# Substitutions in a nanobody against gp18

The nanobody covers a patch of helices and adjoining loops on DNA replication protein gp18 from Enterobacteriaceae, a surface that mixes hydrophobic side chains, charges and exposed backbone.

Target: MRNLTPRQKGTNPRARQTNPRSTVPAFDRERFKETWNCKAKRLGMPTIRSITTSTENGIKRLWSSYLKQCKELGKEPRDIDSILNGYIEHGYQPTQWALGGNPEGKVYGIDTALTQKKIDEILGAGS

Starting binder: QVQLVESGGGLVQAGDSLRVSCAGSGFNFQFRAFGWFRQAPGKEREFVASISSDGSTTYADSVRGRFTISRDNAESMMYLQMNSLKPEDTAVYYCAAAIPFLHELTEPDDFDYWGQGTQVTVSS

A model of the two together, with the target as the first chain:
């Protein structure tokens, strides 16, 4: 009998739904939704009606990653609305896989765009 | 390490065309925004053109309609095609790279990495 570690994750990370260190500055939530929804309609991705907890965590990941990069470069961060909307409109470029070119034909939405892996790929310097 | 290397500068006559190039390495080229700046002797570095990761472009008024910025992500190259050159275009041309998802980048502080420059001289 083997314990499956991933199943146990569901018990403690949910407390992080209230993790204070992930708080971001106030930003224009309606503008952010509109930015995603306009792009989603152009590309056939799911629109959103609200910013869910999952999306909120993705926004925190993006902002935190950006601040880390600014610190490493010795640069002052730009305003959060410019960063969030610029990432959606100009940074994120969905792959054909994400747009339904996968075996199940699934089209992925905003939470895929805001994964740490995608953020690191887009923000990071190559190796 | 991040490197930007300009090439293609030279001496041309007024009215000629010239293409300068910028080779980028050490980063994910396709996710970066790029710009061209120029600096004439005794003058401040001035914005020429920029291109975002999605291909959106911005030009200084003095070059709009004559210069075209472009990128080739497969070859990790950015270009500036300069047509109808004038003596006032004489300068050292610098390429620069920035955070990829910002657009309408026109200020030197918008850019994080810089090349060493290539001289363009336009004689009358």

Structures and binding changes alike are computed, not measured, and reflect how favorable each predicted interface looks. Numbering runs sequentially along each chain, without an antibody scheme. Every substitution is made in the working design, the best binder so far, which only a better mutant replaces.

## Mutant 1

Q: Is predicted binding increased, decreased or unchanged by N28L?

A: Unchanged. In CDR1, binder Asn28 hydrogen-bonds to the backbone of target Glu121. Leucine rests against that residue instead, apparently an even trade.

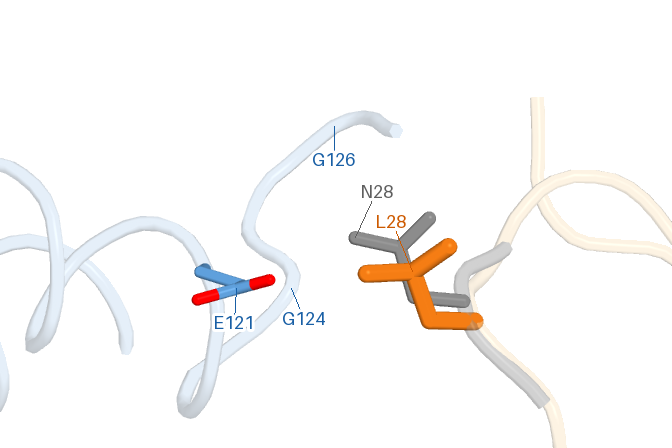
N28L, with the old side chain gray, the new one orange, and target Glu121, Gly124 and Gly126 blue. Throughout, dashed lines are the polar contacts of just the one model drawn; some don't hold up in repeat predictions, and the text doesn't count them.

## Mutant 2

Q: Should the mutant carrying F101P and L102I bind worse than the working design?

A: No, it should bind about as well. In CDR3, proline keeps Phe101's contacts with target Gly86, Tyr87, His90 and Gly91. It loses target Ile83 and Leu123 but gains Ile122 and a backbone hydrogen bond with Tyr87, which may compensate. Binder Ile102 meets target Arg78 just as leucine does.

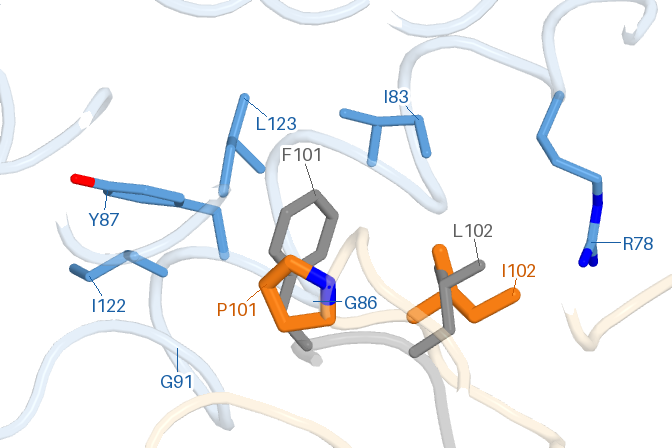
F101P and L102I with target Arg78, Ile83, Tyr87, Ile122 and Leu123.

## Mutant 3

Q: Is this binder improved by I99T and D112Y?

A: It appears not; predicted binding holds level. Binder position 99 loses its packing on target Tyr66, while Tyr112 lies against target Leu73 and Lys75 without aspartate's salt bridge. Neighbors in CDR3 may cover the losses, as Phe101 reaches target Tyr66 and Leu102 reaches target Ser82 and Ile83.

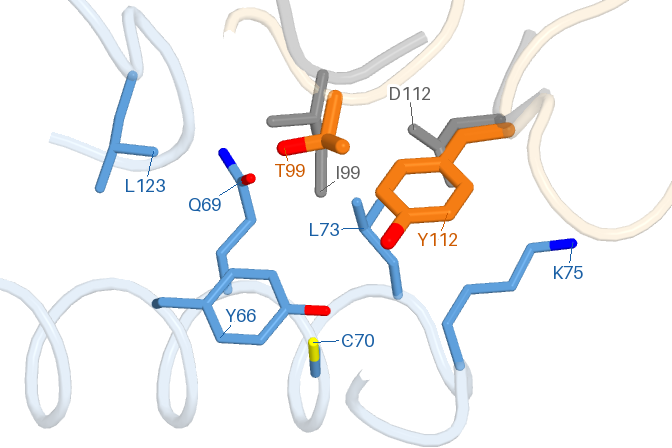
I99T and D112Y with target Tyr66, Gln69, Leu73 and Lys75.

## Mutant 4

Q: How would binding shift if the binder took on D112S?

A: It would probably not shift, by this prediction. Binder Asp112 touches target Leu73 and forms a salt bridge with Lys75, whereas serine only grazes both. That charge pair seems dispensable.

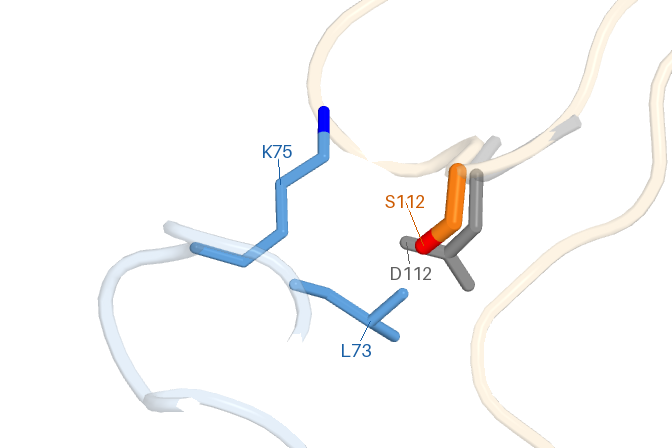
D112S with target Leu73 and Lys75.

## Mutant 5

Q: Would you expect S56R to help this binder engage the target?

A: No, modelled engagement seems unaffected. Ser56 in CDR2 has no lasting contact, and the longer arginine reaches a hydrogen bond with target His90. Losses in CDR3 may offset it, since Asp109 releases target Lys75 and Asp112 leaves target Leu73.

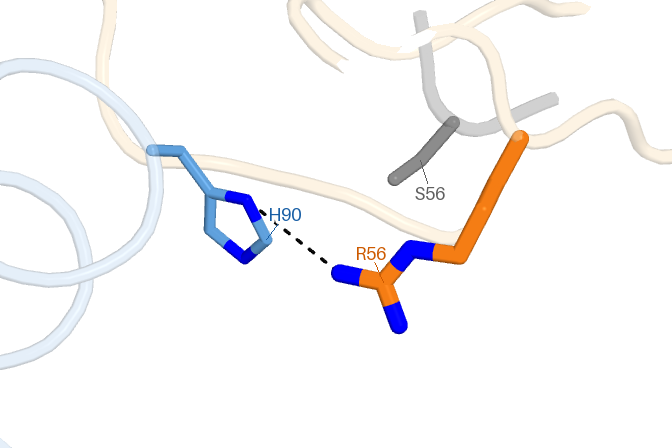
S56R with target His90.

## Mutant 6

Q: Would the H103Q mutant be a stronger or a weaker candidate?

A: Neither; it is predicted to be equivalent. His103 in CDR3 both packs against and hydrogen-bonds to target His90. Glutamine, a polar residue of similar reach, does the same.

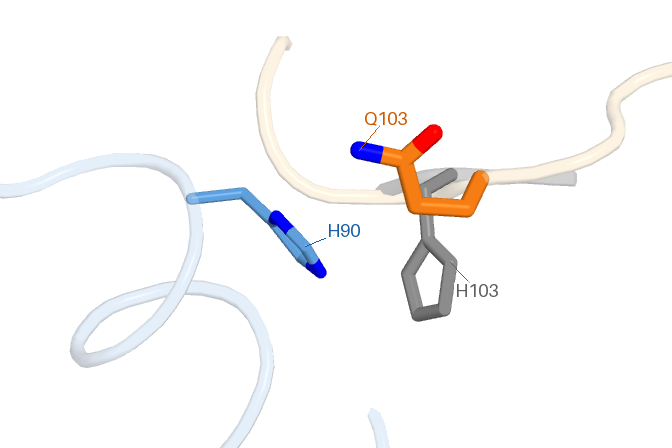
H103Q with target His90.

## Mutant 7

Q: Is predicted binding increased, decreased or unchanged by F31S with R32E?

A: Decreased. In CDR1, Phe31 covers target Glu121 and Ile122, and Arg32 brushes target Leu123 and Gly124. The mutant cannot be placed reliably, so its contacts are unknown. Losing the ring, reversing the charge, or both could be responsible.

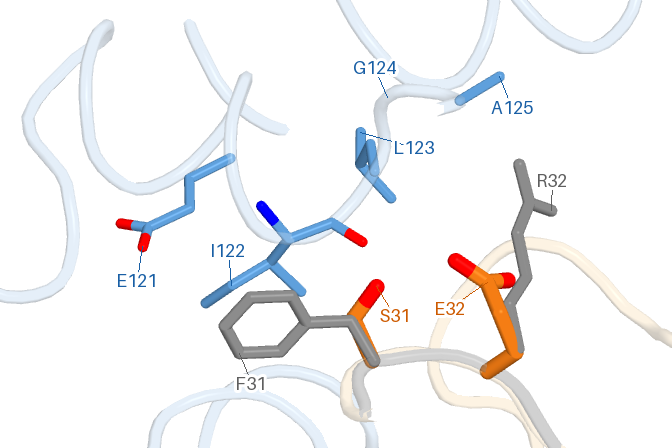
F31S and R32E laid onto the working design's pose, with target Glu121, Ile122, Leu123 and Gly124.

## Mutant 8

Q: In deciding what to keep, should we expect worse binding from D109E with D110K?

A: Yes, it is predicted to be worse. In CDR3, the Asp109 backbone hydrogen-bonds to target Lys75, and Asp110 forms a salt bridge with target Arg78. A lysine facing that arginine would plausibly be repelled, but the mutant's pose is uncertain and neither substitution is tested alone.

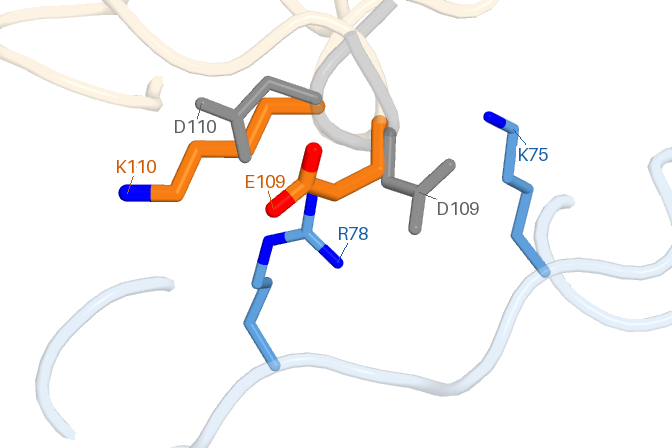
D109E and D110K with target Lys75 and Arg78.

## Mutant 9

Q: Is this binder improved by S53T?

A: It appears so; predicted binding strengthens, and S53T joins the working design. At this CDR2 position, serine and threonine both hydrogen-bond to the backbone of target His90, so the contacts do not explain the gain. The branched side chain may steady the loop.

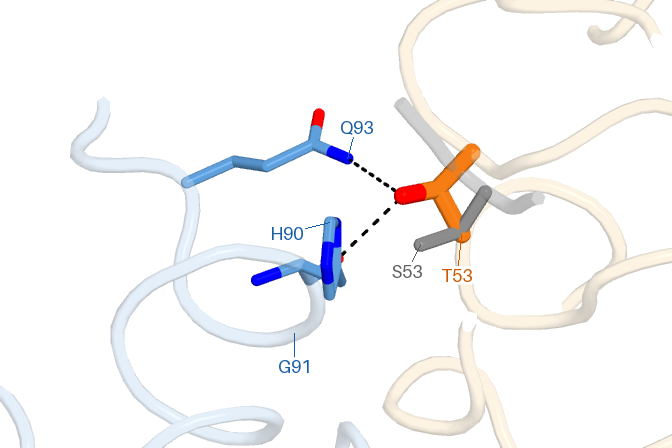
S53T with target His90, Gly91 and Gln93.

## Mutant 10

Q: How would binding shift with F31N and P100S?

A: It is expected to weaken. Binder Phe31 and Pro100 both lean on target Ile122, and neither replacement does. Binder Asn31 gains a hydrogen bond to the backbone of target Glu121 while binder Asn28 loses its own, so hydrophobic packing seems to be given up for little return.

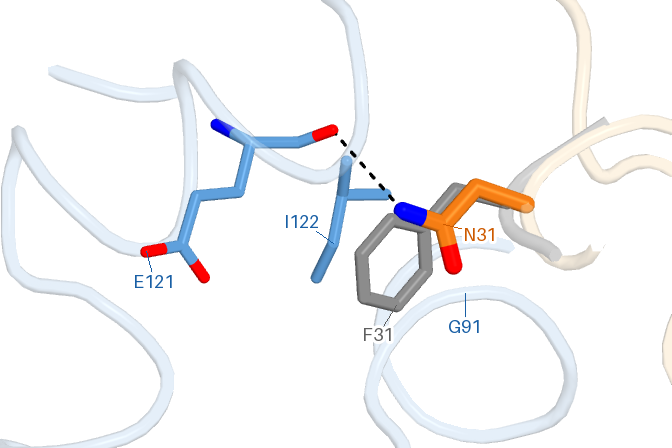
F31N with target Gly91, Glu121 and Ile122.

## Mutant 11

Q: Would you expect F31Y and I99L to help the binder engage the target?

A: Yes, they are predicted to help, and both are carried forward. Binder Tyr31 keeps the ring against target Glu121 and Ile122, adding contact with Gln93 and a hydrogen bond to Glu121. Binder Leu99 retains target Tyr66 and also reaches Leu123. Each substitution extends existing packing, and either could supply the gain.

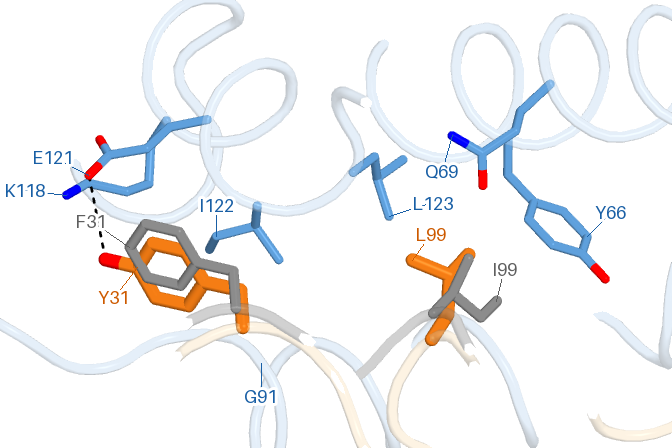
F31Y and I99L with target Tyr66, Glu121, Ile122 and Leu123.

## Mutant 12

Q: Would the Y113R mutant be a stronger or a weaker candidate?

A: Weaker, the prediction suggests. Binder Tyr113 sits against target Leu73, which arginine only skims, and binder Val2, Leu99 and Pro100 each lose a contact. An aromatic face probably suits that leucine better than a flexible, charged chain.

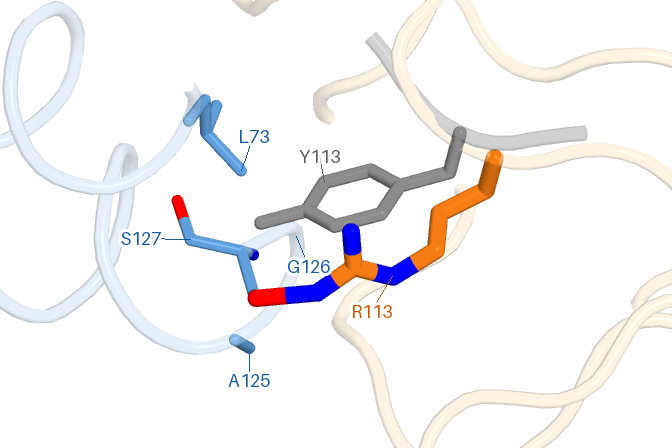
Y113R with target Leu73, Ala125 and Ser127.

## Mutant 13

Q: Is predicted binding increased, decreased or unchanged by R32Q with P100T?

A: Decreased. In the current working design, Arg32 hydrogen-bonds to the backbone of target Ile122, Leu123 and Gly124, which the shorter, neutral glutamine hardly reaches. Binder position 100 also trades target His90 for Arg78. The lost bonds are a plausible cause, but so is losing proline's rigidity.

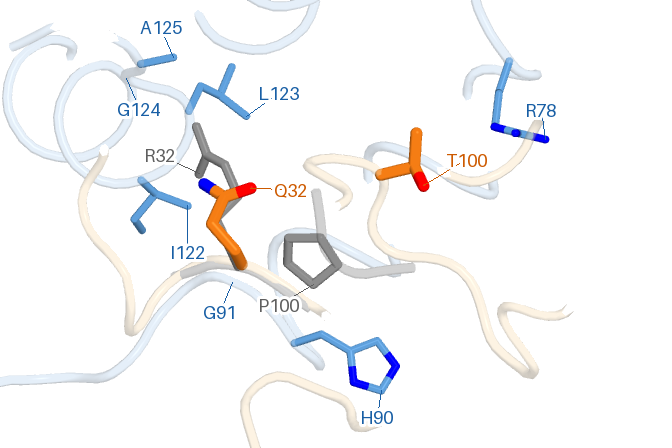
R32Q and P100T with target Arg78, His90, Ile122, Leu123 and Gly124.

## Mutant 14

Q: Should the mutant carrying N28H and Y31N bind worse than the working design?

A: Yes, it is predicted to be far worse. Binder position 28 leaves the backbone of target Glu121 for Ser127. Binder Asn31 keeps only a faint touch on target Glu121, losing the ring's packing on Gln93 and Ile122. Hydrogen bonds from binder Gln30 and Thr53 also vanish, suggesting that the pair loosens both CDR1 and CDR2.

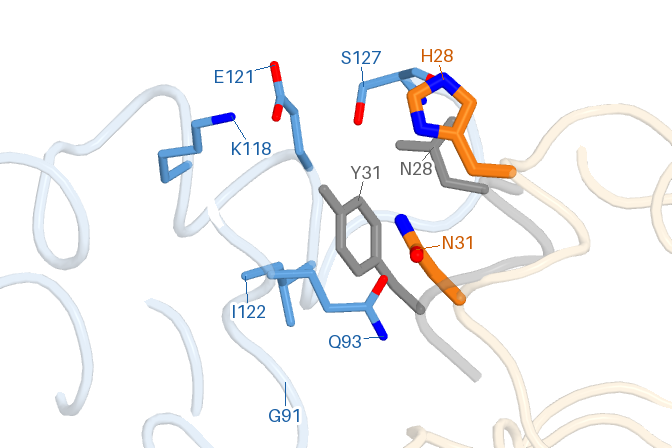
N28H and Y31N with target Gln93, Glu121, Ile122 and Ser127.

## Mutant 15

Q: Is this binder improved by Y31H?

A: It appears not; modelled binding worsens. Binder His31 still meets target Glu121 and Ile122 but misses Gln93, which also loses its hydrogen bond with the backbone of binder Gln30. This lone substitution suggests that a smaller, more polar ring fills the site less well.

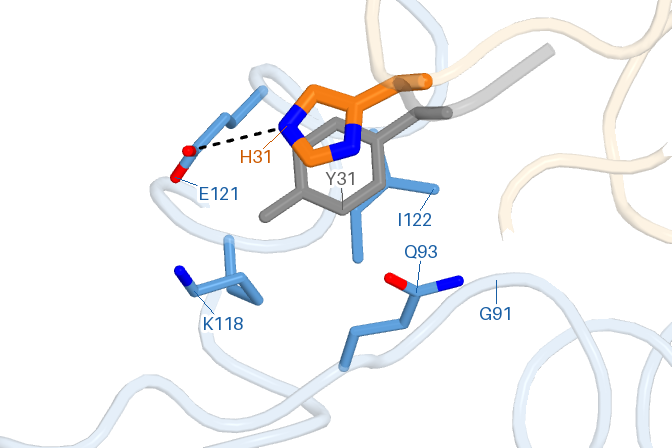
Y31H with target Gln93, Glu121 and Ile122.

## Mutant 16

Q: How would binding shift if the binder took on F111K?

A: It is expected to weaken greatly. The backbone at this CDR3 position hydrogen-bonds to target Lys75 with either side chain. Yet the binder moves on the target, and among other losses its Leu99 parts from target Tyr66. Phenylalanine may support the loop's shape in a way that lysine cannot.

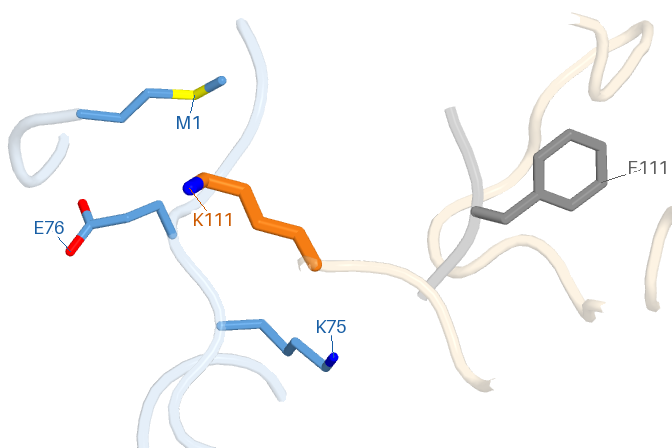
F111K with the old binder laid onto the new pose, beside target Met1, Lys75 and Glu76.

## Mutant 17

Q: Would you expect G26T and N28F to help the binder engage the target?

A: No, they are predicted to hinder it. Gly26 in CDR1 lightly touches the target's last residues, while threonine finds no stable partner. Binder Phe28 exchanges a hydrogen bond for packing on target Glu121. Leucine makes that exchange harmlessly in mutant 1, so the ring's bulk or the loss of glycine's flexibility seems a likelier cause.

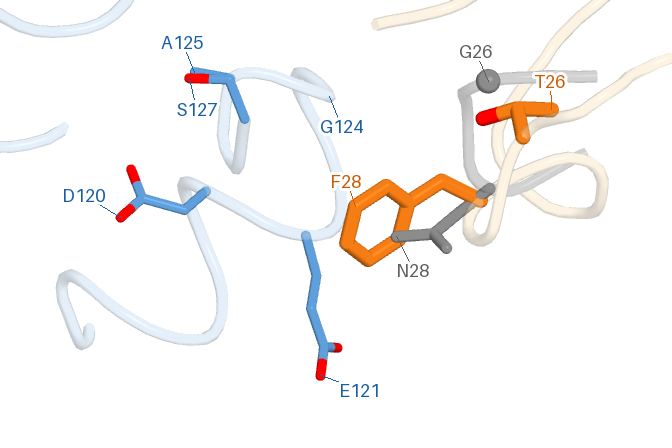
G26T and N28F with target Glu121, Ala125 and Ser127.

## Mutant 18

Q: Would the mutant with Q30I and R32K be a stronger or a weaker candidate?

A: Far stronger, the prediction suggests, and both substitutions are kept. Binder Ile30 preserves the backbone hydrogen bond to target Gln93. Binder Lys32 bonds only to the backbone of target Leu123, where arginine also reaches Ile122 and Gly124, and binder Tyr31 loses its hydrogen bond to target Glu121. These contacts do not explain the gain, and neither substitution can be credited alone.

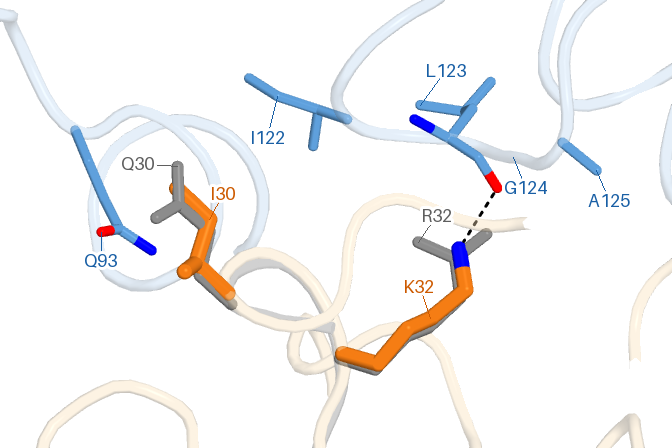
Q30I and R32K with target Gln93, Ile122, Leu123 and Gly124.

## What this target wants

Mutant 18 is the best design overall. It carries Q30I, F31Y, R32K, S53T and I99L, and is predicted to bind far better than the starting binder, with a confidently modelled interface.

Final binder: QVQLVESGGGLVQAGDSLRVSCAGSGFNFIYKAFGWFRQAPGKEREFVASISTDGSTTYADSVRGRFTISRDNAESMMYLQMNSLKPEDTAVYYCAAALPFLHELTEPDDFDYWGQGTQVTVSS

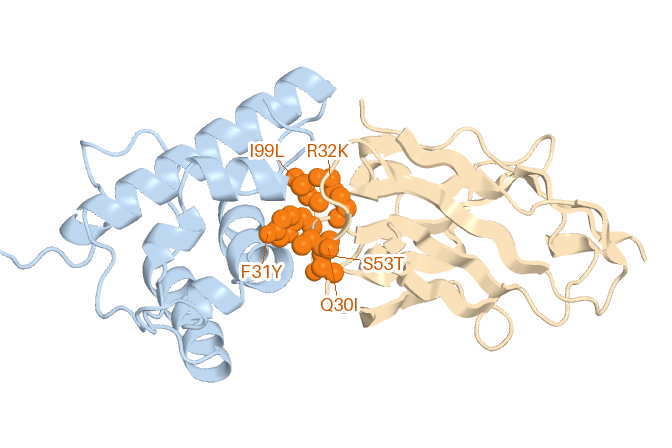
The final complex, with the target pale blue, the binder pale orange, and side chains that differ from the start as orange spheres.

In CDR1, the predictions favor a large aromatic ring at position 31, preferably tyrosine, over target Gln93, Glu121 and Ile122. They also favor a positive residue at 32 facing the backbone of target Leu123, best as lysine paired with binder Ile30. In CDR2, they prefer threonine to serine at 53, beside the backbone of target His90.

In CDR3, the favored design sets Leu99 against target Tyr66 and Leu123, Pro100 against target His90, Asp110 opposite target Arg78, and Tyr113 on target Leu73, with Phe111 possibly bracing the loop. Binder Phe101 makes broad contact, although proline is tolerated there alongside L102I. Binder positions 28, 56, 103 and 112 each accept a lone substitution without benefit.

The predictions disfavor histidine at binder position 31, lysine at 111 and arginine at 113. Less certainly, because the evidence comes from paired substitutions, they argue against small polar residues at 31, a neutral or acidic residue at 32, rings at 28, charge reversal at 110, and replacing Gly26 or Pro100.